# Reading the interface between a minibinder and a phosphotriesterase

Our target is a phosphotriesterase from Bacillota, or possibly one domain of it. The site we care about is a mostly helical patch of its surface, bordered by loops.

Here is the target: MMNLEATVTTILGEVQQHKLGIIHPHEHLFLKNGVPAQVDASLVLDDYEKTRKEVALAMTHGVQTIVDAQPIGAGRDALLLRRLSEESGIHIVACTGFHKLVFYAQNHWIHTASSEALTELFVTEITKHLYRDGEDDWPSTAITGKAGLIKTAADMQGVGGRYFSLFTAAAAAAKLTNTAIMSHTEMGYHALEQIAFYEKHEVPPEQLIICHLDRKVENLDYMLHVAESGVYLELDTIGRFRYHSDEDEVKMILKLLDKGHEDRILLSLDTTNKRMRHYNGGDLGLDYLQVTFLPMLRKAGVGENIIRKITIANAARALAK

And here is our starting minibinder, 63 residues long: MTEEEKRRVKAELYEKMKDMTAEEMQQLAKDVRKIAMVSENSLYYYDAVFIVIRVANEIKDER

Computed backbone of the complex, before any changes:
């Protein structure tokens, strides 16, 4: 019953699950120049015209939905996301939640806000409205639009310390709103810890999207073990040659398919300004998945039914509620 | 484009596209983008890319 009426919350409103088309579930379209860029200079995407040209390119290759994975306070630009969706017609899923603590100023409210206040903030952004502020002070200025996903992140320390309170707030918000969580791992570290945490807090594996396990080719058995939990695996190390080749990525996908995980694989690029054609002038951009990587999968024998699952159906189901 | 211009262009494109296949509509979007890349009026033609895609999606939904 629910899948006939299931929708995904985009910044412009609810979109029926079957109308999302090709989905990129982990990208960054706008990222304000701020603390993230101080940590890594490639983490700024603040030129509206360059981003809209990149999106136009992706859309000519069939991309119809993009998740912007930047949460409030860590450089999210909700106004530009809304404007881009309005002007281009692409569906944009915005995130509430939090990122790694290194991406916030040391005096930012993310370090000290109570779990209860954070829960209320996240629930507000999912059910009522996004905020346009929050980079310095606690957010106070609403805009029209809602988050369709909760971003969480841990660094190498896992769910401990301050992250415990942050993960607790995200779990509460996810439970209250039936909203999916997409969680950053540091190279896959502590993925099972995060999953166990969420299960203990009554957020089931089918409500979780776990990122970046594919950054470590040599740990394929670990990835297969994580897949057995029933989470969605977001494979976003595509065209990211600092980690490994795309041929290695294809091999990981083939193994996951061989072990029966075709209903849980998500593909994305997780691009930065160095890997967005219109920012850097290079050969990599938001069209890379469609133009370069999917042909490699097809050449390796992956059929179109599987391609539709891993580029459309799986992500739509993960985001729908 | 102005909002009035977008409405006019959208109506014209709908009439031209309503009998196209999904493949033909996708190719049209690519062709308009190629014009956008080289045109002195680049932003106008990027707006047109988005309109083509919006019209294509509306036609697909009606079918």
């Amino acid at each position: 019953m629910m899948n006939l009426e299931a929708t995904v919350t985009t910044i412009l409103g609810e979109v029926q699950q079957h109308k999302l088309g090709i989905i990129h579930p982990h990208e960054h379209l706008f990222l304000k120049n701020g603390v993230p860029a101080q940590v890594d200079a490639s983490l700024v995407l603040d030129d509206y015209e360059k981003t809209r040209k990149e999106v136009a390119l992706a859309m000519t290759h069939g991309v119809q939905t993009i998740v912007d994975a930047q949460p409030i306070g860590a450089g999210r630009d909700a106004l530009l996301l809304r404007r881009l969706s309005e002007e281009s017609g692409i569906h944009i899923v915005a995130c509430t939640g939090f990122h790694k603590l290194v991406f916030y100023a040391q005096n930012h409210w993310i370090h000290t806000a109570s779990s209860e206040a954070l829960t209320e903030l996240f629930v507000t952004e999912i059910t009522k409205h996004l905020y346009r502020d929050g980079e310095d002070d606690w957010p106070s200025t609403a805009i029209t639009g809602k988050a369709g996903l909760i971003k969480t992140a841990a660094d190498m320390q896992g769910v401990g310390g301050r992250y415990f309170s942050l993960f607790t707030a995200a779990a509460a918000a996810a439970k209250l709103t039936n909203t999916a969580i997409m969680s950053h791992t540091e190279m896959g570290y502590h993925a099972l810890e995060q999953i166990a945490f969420y299960e203990k807090h009554e957020v089931p594996p089918e409500q979780l999207i776990i990122c970046h396990l594919d950054r470590k080719v040599e740990n394929l058995d670990y990835m297969l073990h994580v897949a057995e939990s029933g989470v969605y695996l977001e494979l976003d190390t595509i065209g990211r040659f600092r980690y490994h080749s795309d041929e290695d990525e294809v091999k990981m996908i083939l193994k996951l398919l061989d072990k029966g995980h075709e209903d849980r694989i998500l593909l994305s690029l997780d691009t930065t300004n160095k890997r967005m054609r219109h920012y850097n002038g290079g050969d990599l951009g938001l069209d890379y998945l469609q133009v370069t990587f999917l042909p490699m999968l097809r050449k390796a024998g992956v059929g179109e039914n599987i391609i539709r699952k891993i580029t459309i159906a799986n992500a739509a189901r993960a985001l729908a509620k | 484009m102005t909002e009035e211009e977008k409405r006019r262009v959208k109506a014209e494109l709908y009439e031209k596209m309503k009998d196209m296949t999904a493949e033909e509509m996708q190719q049209l979007a690519k062709d308009v983008r190629k014009i956008a890349m080289v045109s002195e009026n680049s932003l106008y033609y990027y707006d047109a890319v988005f309109i083509v895609i919006r019209v294509a999606n509306e036609i697909k939904d009606e079918r």

Every structure here is computed, and every effect on binding is a prediction drawn from the modelled interface, with nothing measured.

The binder presents its second and third helices. From helix 2, Gln26 hydrogen-bonds to the backbone of target Thr60, Lys30 leans on that threonine, and Arg33 lies across target Leu57 and Thr60. From helix 3, Tyr46 covers target Lys53 and Ala56, and Asp47 makes a salt bridge with target Arg52. Further along, Phe50 nestles among target Arg52, Ala56, Met59, Glu87 and Ser88, Ile53 meets target Met59, and Arg54 hydrogen-bonds to the backbone of target Glu86.

We compare each variant with the baseline, meaning the best design so far. All replacements are in the binder.

## A29S, K30Y, R33I and L43E

We begin with A29S, K30Y and R33I in helix 2, plus L43E in helix 3. Together they are expected to hurt binding, so the start remains our baseline.

Ser29 only grazes target Thr60, as alanine does. Tyr30 trades target Thr60 for His61, and Ile33 adds target Ala56 to the arginine's contacts. Where Leu43 hardly engages, Glu43 makes a backbone hydrogen bond with target Arg52 but sits near the like-charged target Glu49. Repulsion may contribute, though we cannot separate the four replacements.

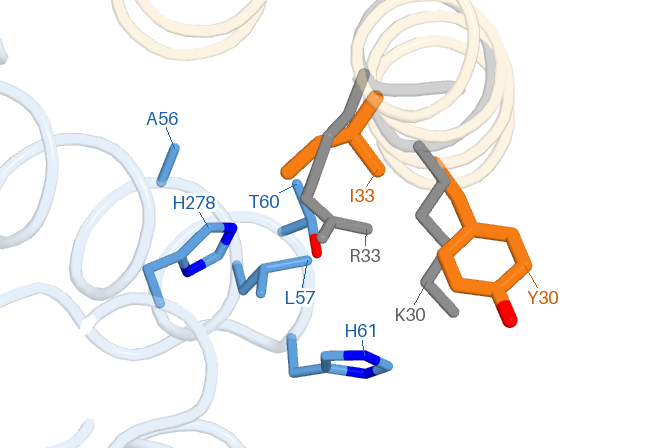
R33I and K30Y beside target Ala56, Leu57, Thr60 and His61, with old side chains in gray, new ones in orange and target residues in blue. Each close-up shows one of several predicted models, with close polar atoms joined by dashes; a bond that most other predictions lack is treated as absent in the text.

## Q26N, K30H, I53L and R54H

Now take Q26N, K30H, I53L and R54H. This variant is expected to hurt badly, and we leave it behind.

It cannot be placed reliably on the target, so we have only the old contacts to read. Binder Gln26 and Arg54 reach the target backbone at Thr60 and Glu86, while binder Lys30 and Ile53 rest on target Thr60 and Met59. Shorter side chains at 26 and 54 plausibly fall short of their partners.

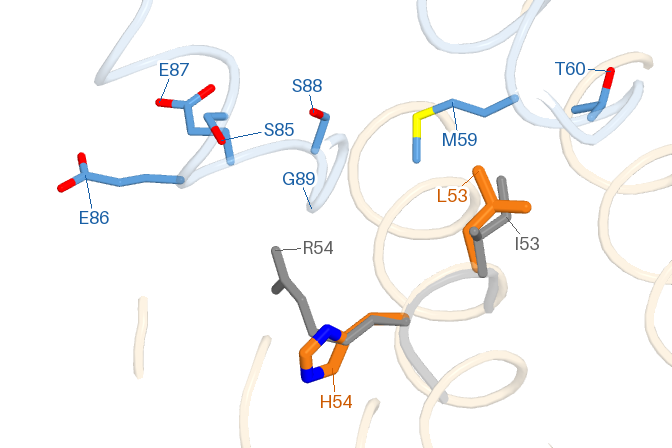
R54H and I53L, laid onto the baseline's pose, near target Met59, Thr60 and Ser85 through Gly89.

## R33Y

Here is a single replacement in helix 2, R33Y, and it is expected to help.

The arginine lies on target Leu57 and Thr60. The tyrosine covers target Ala56 and Leu57 and hydrogen-bonds to target His278. Meanwhile binder Ala29 and Ile53 settle against target Thr60. A rigid ring probably suits this nonpolar patch better than a flexible, charged chain does. Tyr33 joins the baseline.

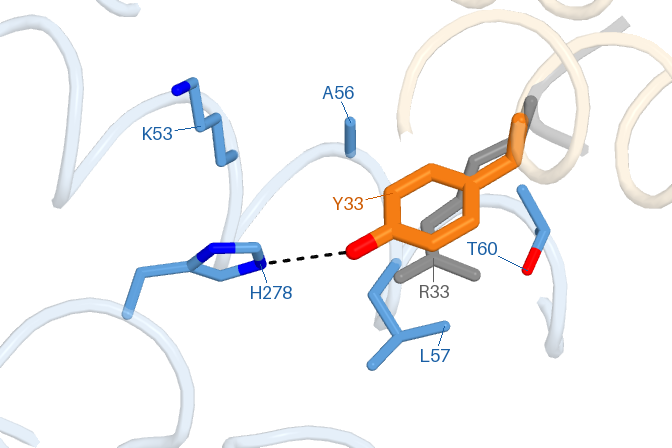
R33Y among target Lys53, Ala56, Leu57, Thr60 and His278.

## Q26Y and A29N

Staying on helix 2, we have Q26Y with A29N. The pair is expected to hurt a great deal, and the baseline stands.

Both original residues address target Thr60, Gln26 by a hydrogen bond and Ala29 by packing. The variant has no trustworthy placement, but we can infer that larger side chains might crowd the threonine and break that bond.

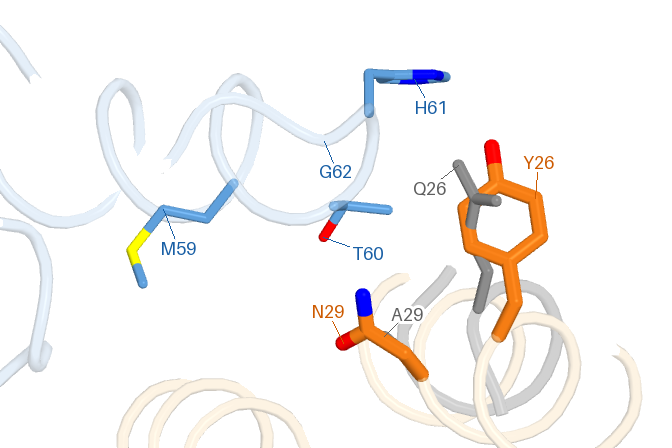
Q26Y and A29N beside target Met59, Thr60, His61 and Gly62.

## A29G and Y46Q

What about A29G in helix 2 with Y46Q in helix 3? They are expected to help, and both enter the baseline.

Gly29 gives up most of alanine's contact with target Thr60. In the outgoing baseline, Tyr46 rests on target Lys53; Gln46 keeps that contact and adds a hydrogen bond to target Arg52. Binder Met37 now meets target Lys53, and binder Phe50 regains target Glu87. The benefit could come from the new bond, from room for the helices to settle, or from both.

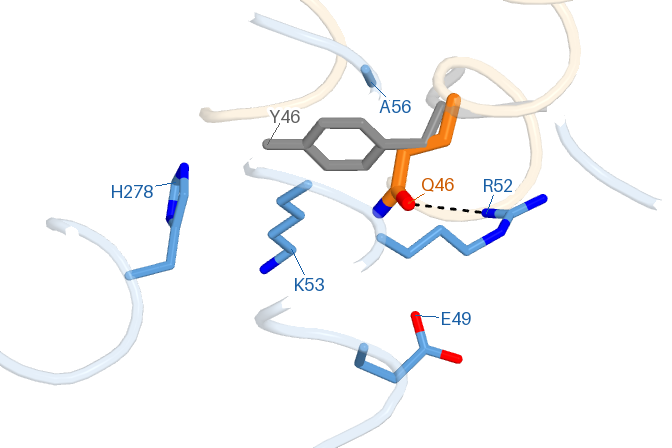
Y46Q beside target Glu49, Arg52, Lys53 and Ala56.

## T2S, Q26K, Q46Y and K60L

Next come T2S, Q26K, Q46Y and K60L, a set expected to hurt severely. None is kept.

Binder positions 2 and 60 make no lasting target contact before or after. Lys26 loses the glutamine's bond to target Thr60, and Tyr46 exchanges the bond to target Arg52 for contact with target Ala56. Binder Tyr33 and Met37 both let go of target Lys53, although binder Arg54 recovers its bond to target Glu86. Losing Gln26 is a reasonable suspect, but it is not isolated.

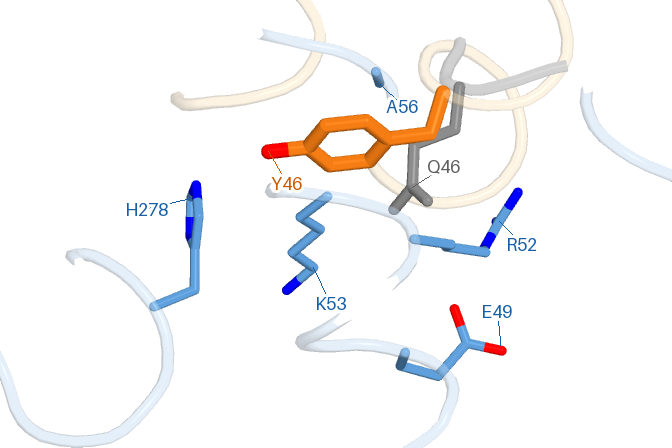
Q46Y near target Glu49, Arg52, Lys53 and Ala56.

## G29A, V32Y, D47Q and F50L

Consider G29A, V32Y, D47Q and F50L. These are expected to hurt greatly, so the baseline holds.

No dependable arrangement of the complex emerges. In the baseline, Gly29 and Val32 contribute little direct contact, so look at helix 3. A neutral glutamine cannot reproduce Asp47's salt bridge with target Arg52, and leucine offers less surface than Phe50 spreads around target Ala56 and Met59. Either loss could matter.

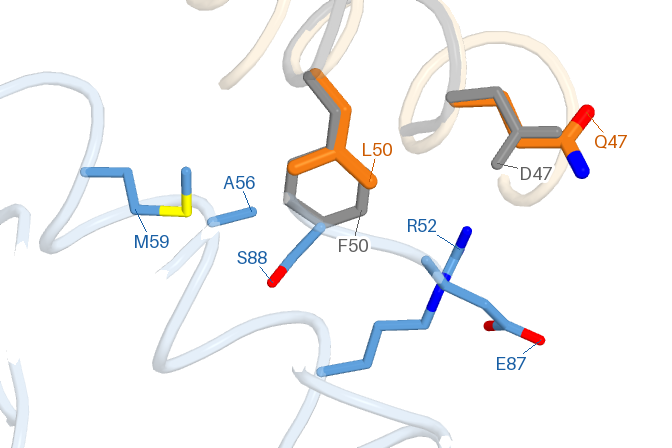
F50L and D47Q, laid onto the baseline's pose, with target Arg52, Ala56, Met59, Glu87 and Ser88.

## N57S

Now we have N57S alone, toward the end of helix 3. It is expected to hurt, and by a wide margin.

Binder Asn57 merely brushes target Gln64, and serine has no persistent contact. That small difference does not explain so large an effect. We keep the asparagine.

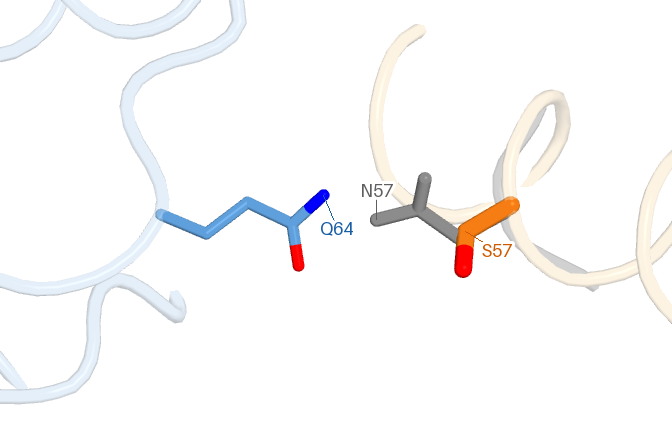
N57S with target Gln64.

## L43E and Q46Y

Also on helix 3, we pair L43E with Q46Y. Binding is expected to stay about the same, and the baseline does not move.

Leu43 only skims the target, whereas Glu43 forms a salt bridge with target Arg52 while lying close to negatively charged target Glu49. Tyr46 covers target Lys53 and Ala56 but gives up the bond to target Arg52, and binder Met37 leaves target Lys53. The gains and losses may simply cancel.

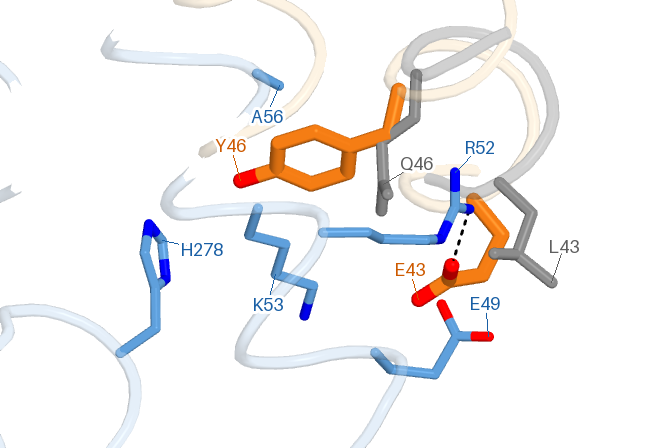
Q46Y and L43E beside target Glu49, Arg52, Lys53 and Ala56.

## Y33F, M37E, L43E and Q46Y

This variant combines Y33F and M37E with that same L43E and Q46Y. It is expected to help, and all four carry forward.

Without the hydroxyl, Phe33 loses the tyrosine's hydrogen bonds to target His278 and the target Lys53 backbone, but it covers target Thr60 as well as Ala56 and Leu57. Where Met37 leans on target Lys53, Glu37 rests against target His278 and hydrogen-bonds to it. Glu43 only grazes target Arg52 here, Tyr46 again covers target Lys53 and Ala56, and binder Phe50 slips off target Glu87.

Because L43E and Q46Y alone make little difference, the comparison points to Y33F and M37E, at least in this setting. They seem to divide the labor, with the ring taking the nonpolar patch and the glutamate taking the histidine.

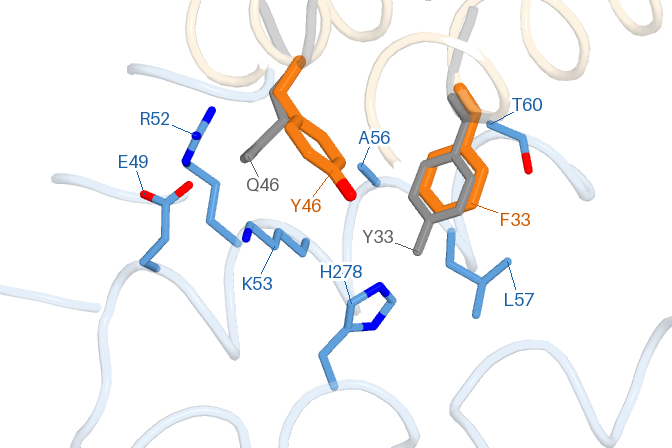
Y33F and Q46Y with target Arg52, Lys53, Ala56, Leu57, Thr60 and His278.

## F33Y, E37Q, E40K and N57E

We turn to F33Y, E37Q, E40K and N57E. The combination is expected to hurt sharply and is dropped.

Tyr33 keeps target Ala56 and Leu57 but loses Thr60, and Gln37 disengages, so neither now bonds to target His278. Binder position 40, in a loop, has no regular partner either way. Glu57 turns a glancing contact with target Gln64 into a hydrogen bond. Releasing the histidine may be costly, though binder position 57 is also sensitive to change.

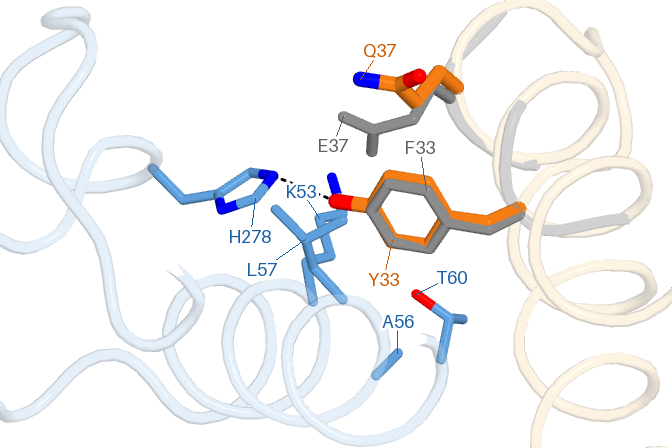
F33Y and E37Q near target Ala56, Leu57, Thr60 and His278.

## K30Y, E43D, Y46Q and F50L

How about K30Y, E43D, Y46Q and F50L? They are expected to hurt heavily, leaving the baseline in place.

The variant's position is too uncertain for us to read contacts. Beforehand, Lys30 lies on target Thr60 and His61, Glu43 is peripheral, and Tyr46 and Phe50 share target Ala56. Glutamine at 46 is acceptable in an earlier baseline, so suspicion leans toward F50L or K30Y. Each appears in another unfavorable variant, but never alone.

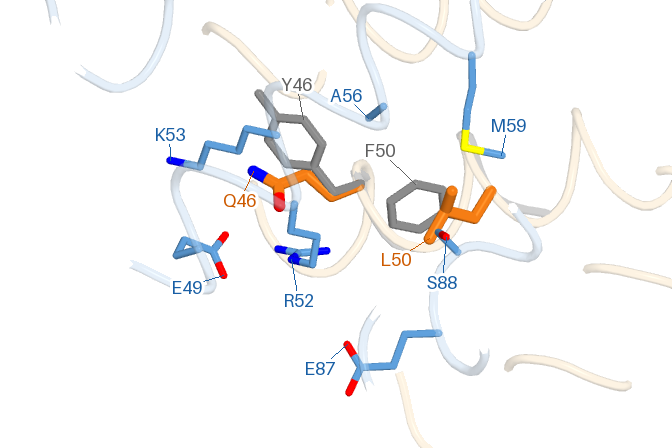
F50L and Y46Q, laid onto the baseline's pose, near target Arg52, Lys53, Ala56, Met59 and Ser88.

## G29L

Back on helix 2, we take G29L by itself. It is expected to hurt badly, so glycine stays.

Leucine does pack against target Thr60, which glycine scarcely reaches. But binder Lys30 loses target His61, and binder Ile53 loses target Thr60. The added bulk probably acts as a wedge, making its own contact at its neighbors' expense.

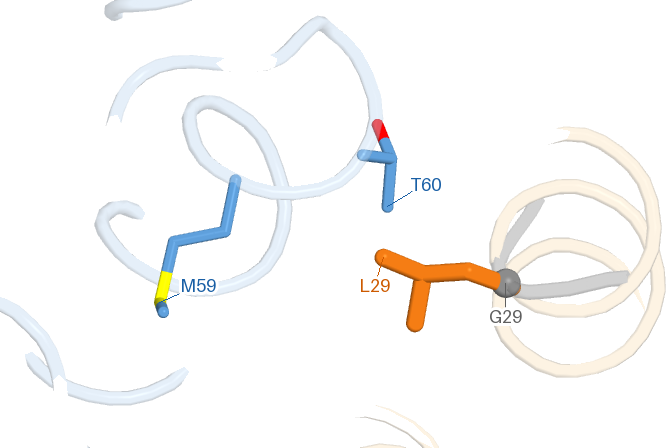
G29L beside target Met59 and Thr60.

## Y46R and R54I

On helix 3, we now have Y46R and R54I. This pair is expected to hurt a great deal, and we keep neither.

No convincing binding geometry is found. In the baseline, Tyr46 covers target Lys53 and Ala56, while Arg54 skims target Glu86 through Gly89. Arginine at 46 would bring positive charge near target Arg52 and Lys53, and isoleucine at 54 would remove it near the target's glutamates. Both could be unfavorable.

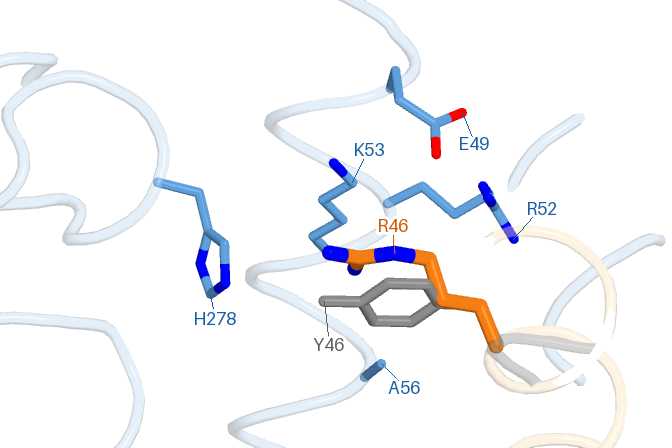
Y46R, laid onto the baseline's pose, beside target Glu49, Arg52, Lys53 and Ala56.

## Q26E and R54M

Take Q26E together with R54M. The variant is expected to hurt, and the baseline is unchanged.

Met54 lies against target Ser88, which the arginine only brushes, and binder Glu43 gains a backbone hydrogen bond with target Arg52. Glu26, however, loses the bond to target Thr60. Glutamine's amide can donate a hydrogen to a backbone carbonyl, whereas a charged glutamate cannot, which may account for the setback.

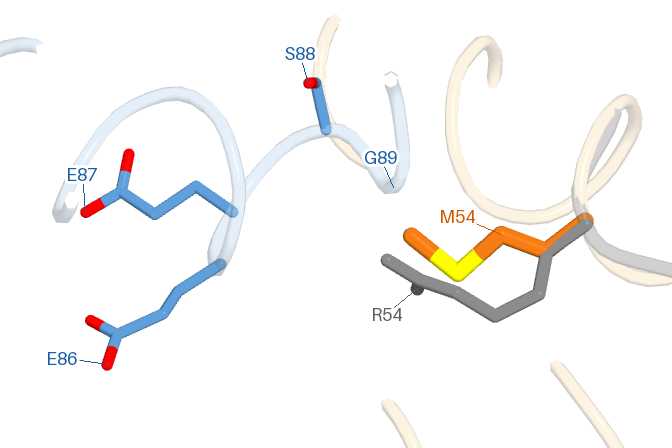
R54M near target Glu86, Glu87, Ser88 and Gly89.

## The resulting design: A29G, R33F, M37E and L43E

The best design overall comes from the Y33F, M37E, L43E and Q46Y variant. Relative to the start, its net replacements are A29G, R33F, M37E and L43E. Together they are expected to help greatly, and the interface is predicted with confidence.

Here is its sequence: MTEEEKRRVKAELYEKMKDMTAEEMQQLGKDVFKIAEVSENSEYYYDAVFIVIRVANEIKDER

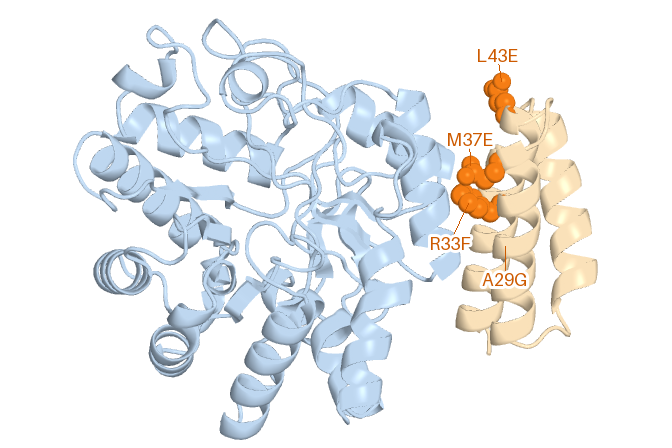
The whole final complex, with the target in pale blue, the binder in pale orange and side chains that differ from the start as orange spheres.

So what does this target want? The predictions favor a nonpolar center, with binder Phe33, Phe50 and Ile53 covering target Ala56, Leu57, Met59 and Thr60. Around it, they favor well-matched polar partners: binder Gln26 for the target Thr60 backbone, Glu37 for target His278, and Asp47 for target Arg52. Binder Lys30 lies along target Thr60 and His61, while binder position 46 accepts tyrosine or glutamine, depending on its company.

The clearest predicted preferences come from single replacements in the binder: an aromatic ring over arginine at 33, glycine over bulky leucine at 29, and asparagine over serine at 57. More tentatively, since these changes come in groups, the predictions argue against replacing Gln26 or Arg54, shrinking Phe50, neutralizing Glu37 or Asp47, and putting arginine at 46, beside the target's own positive charges.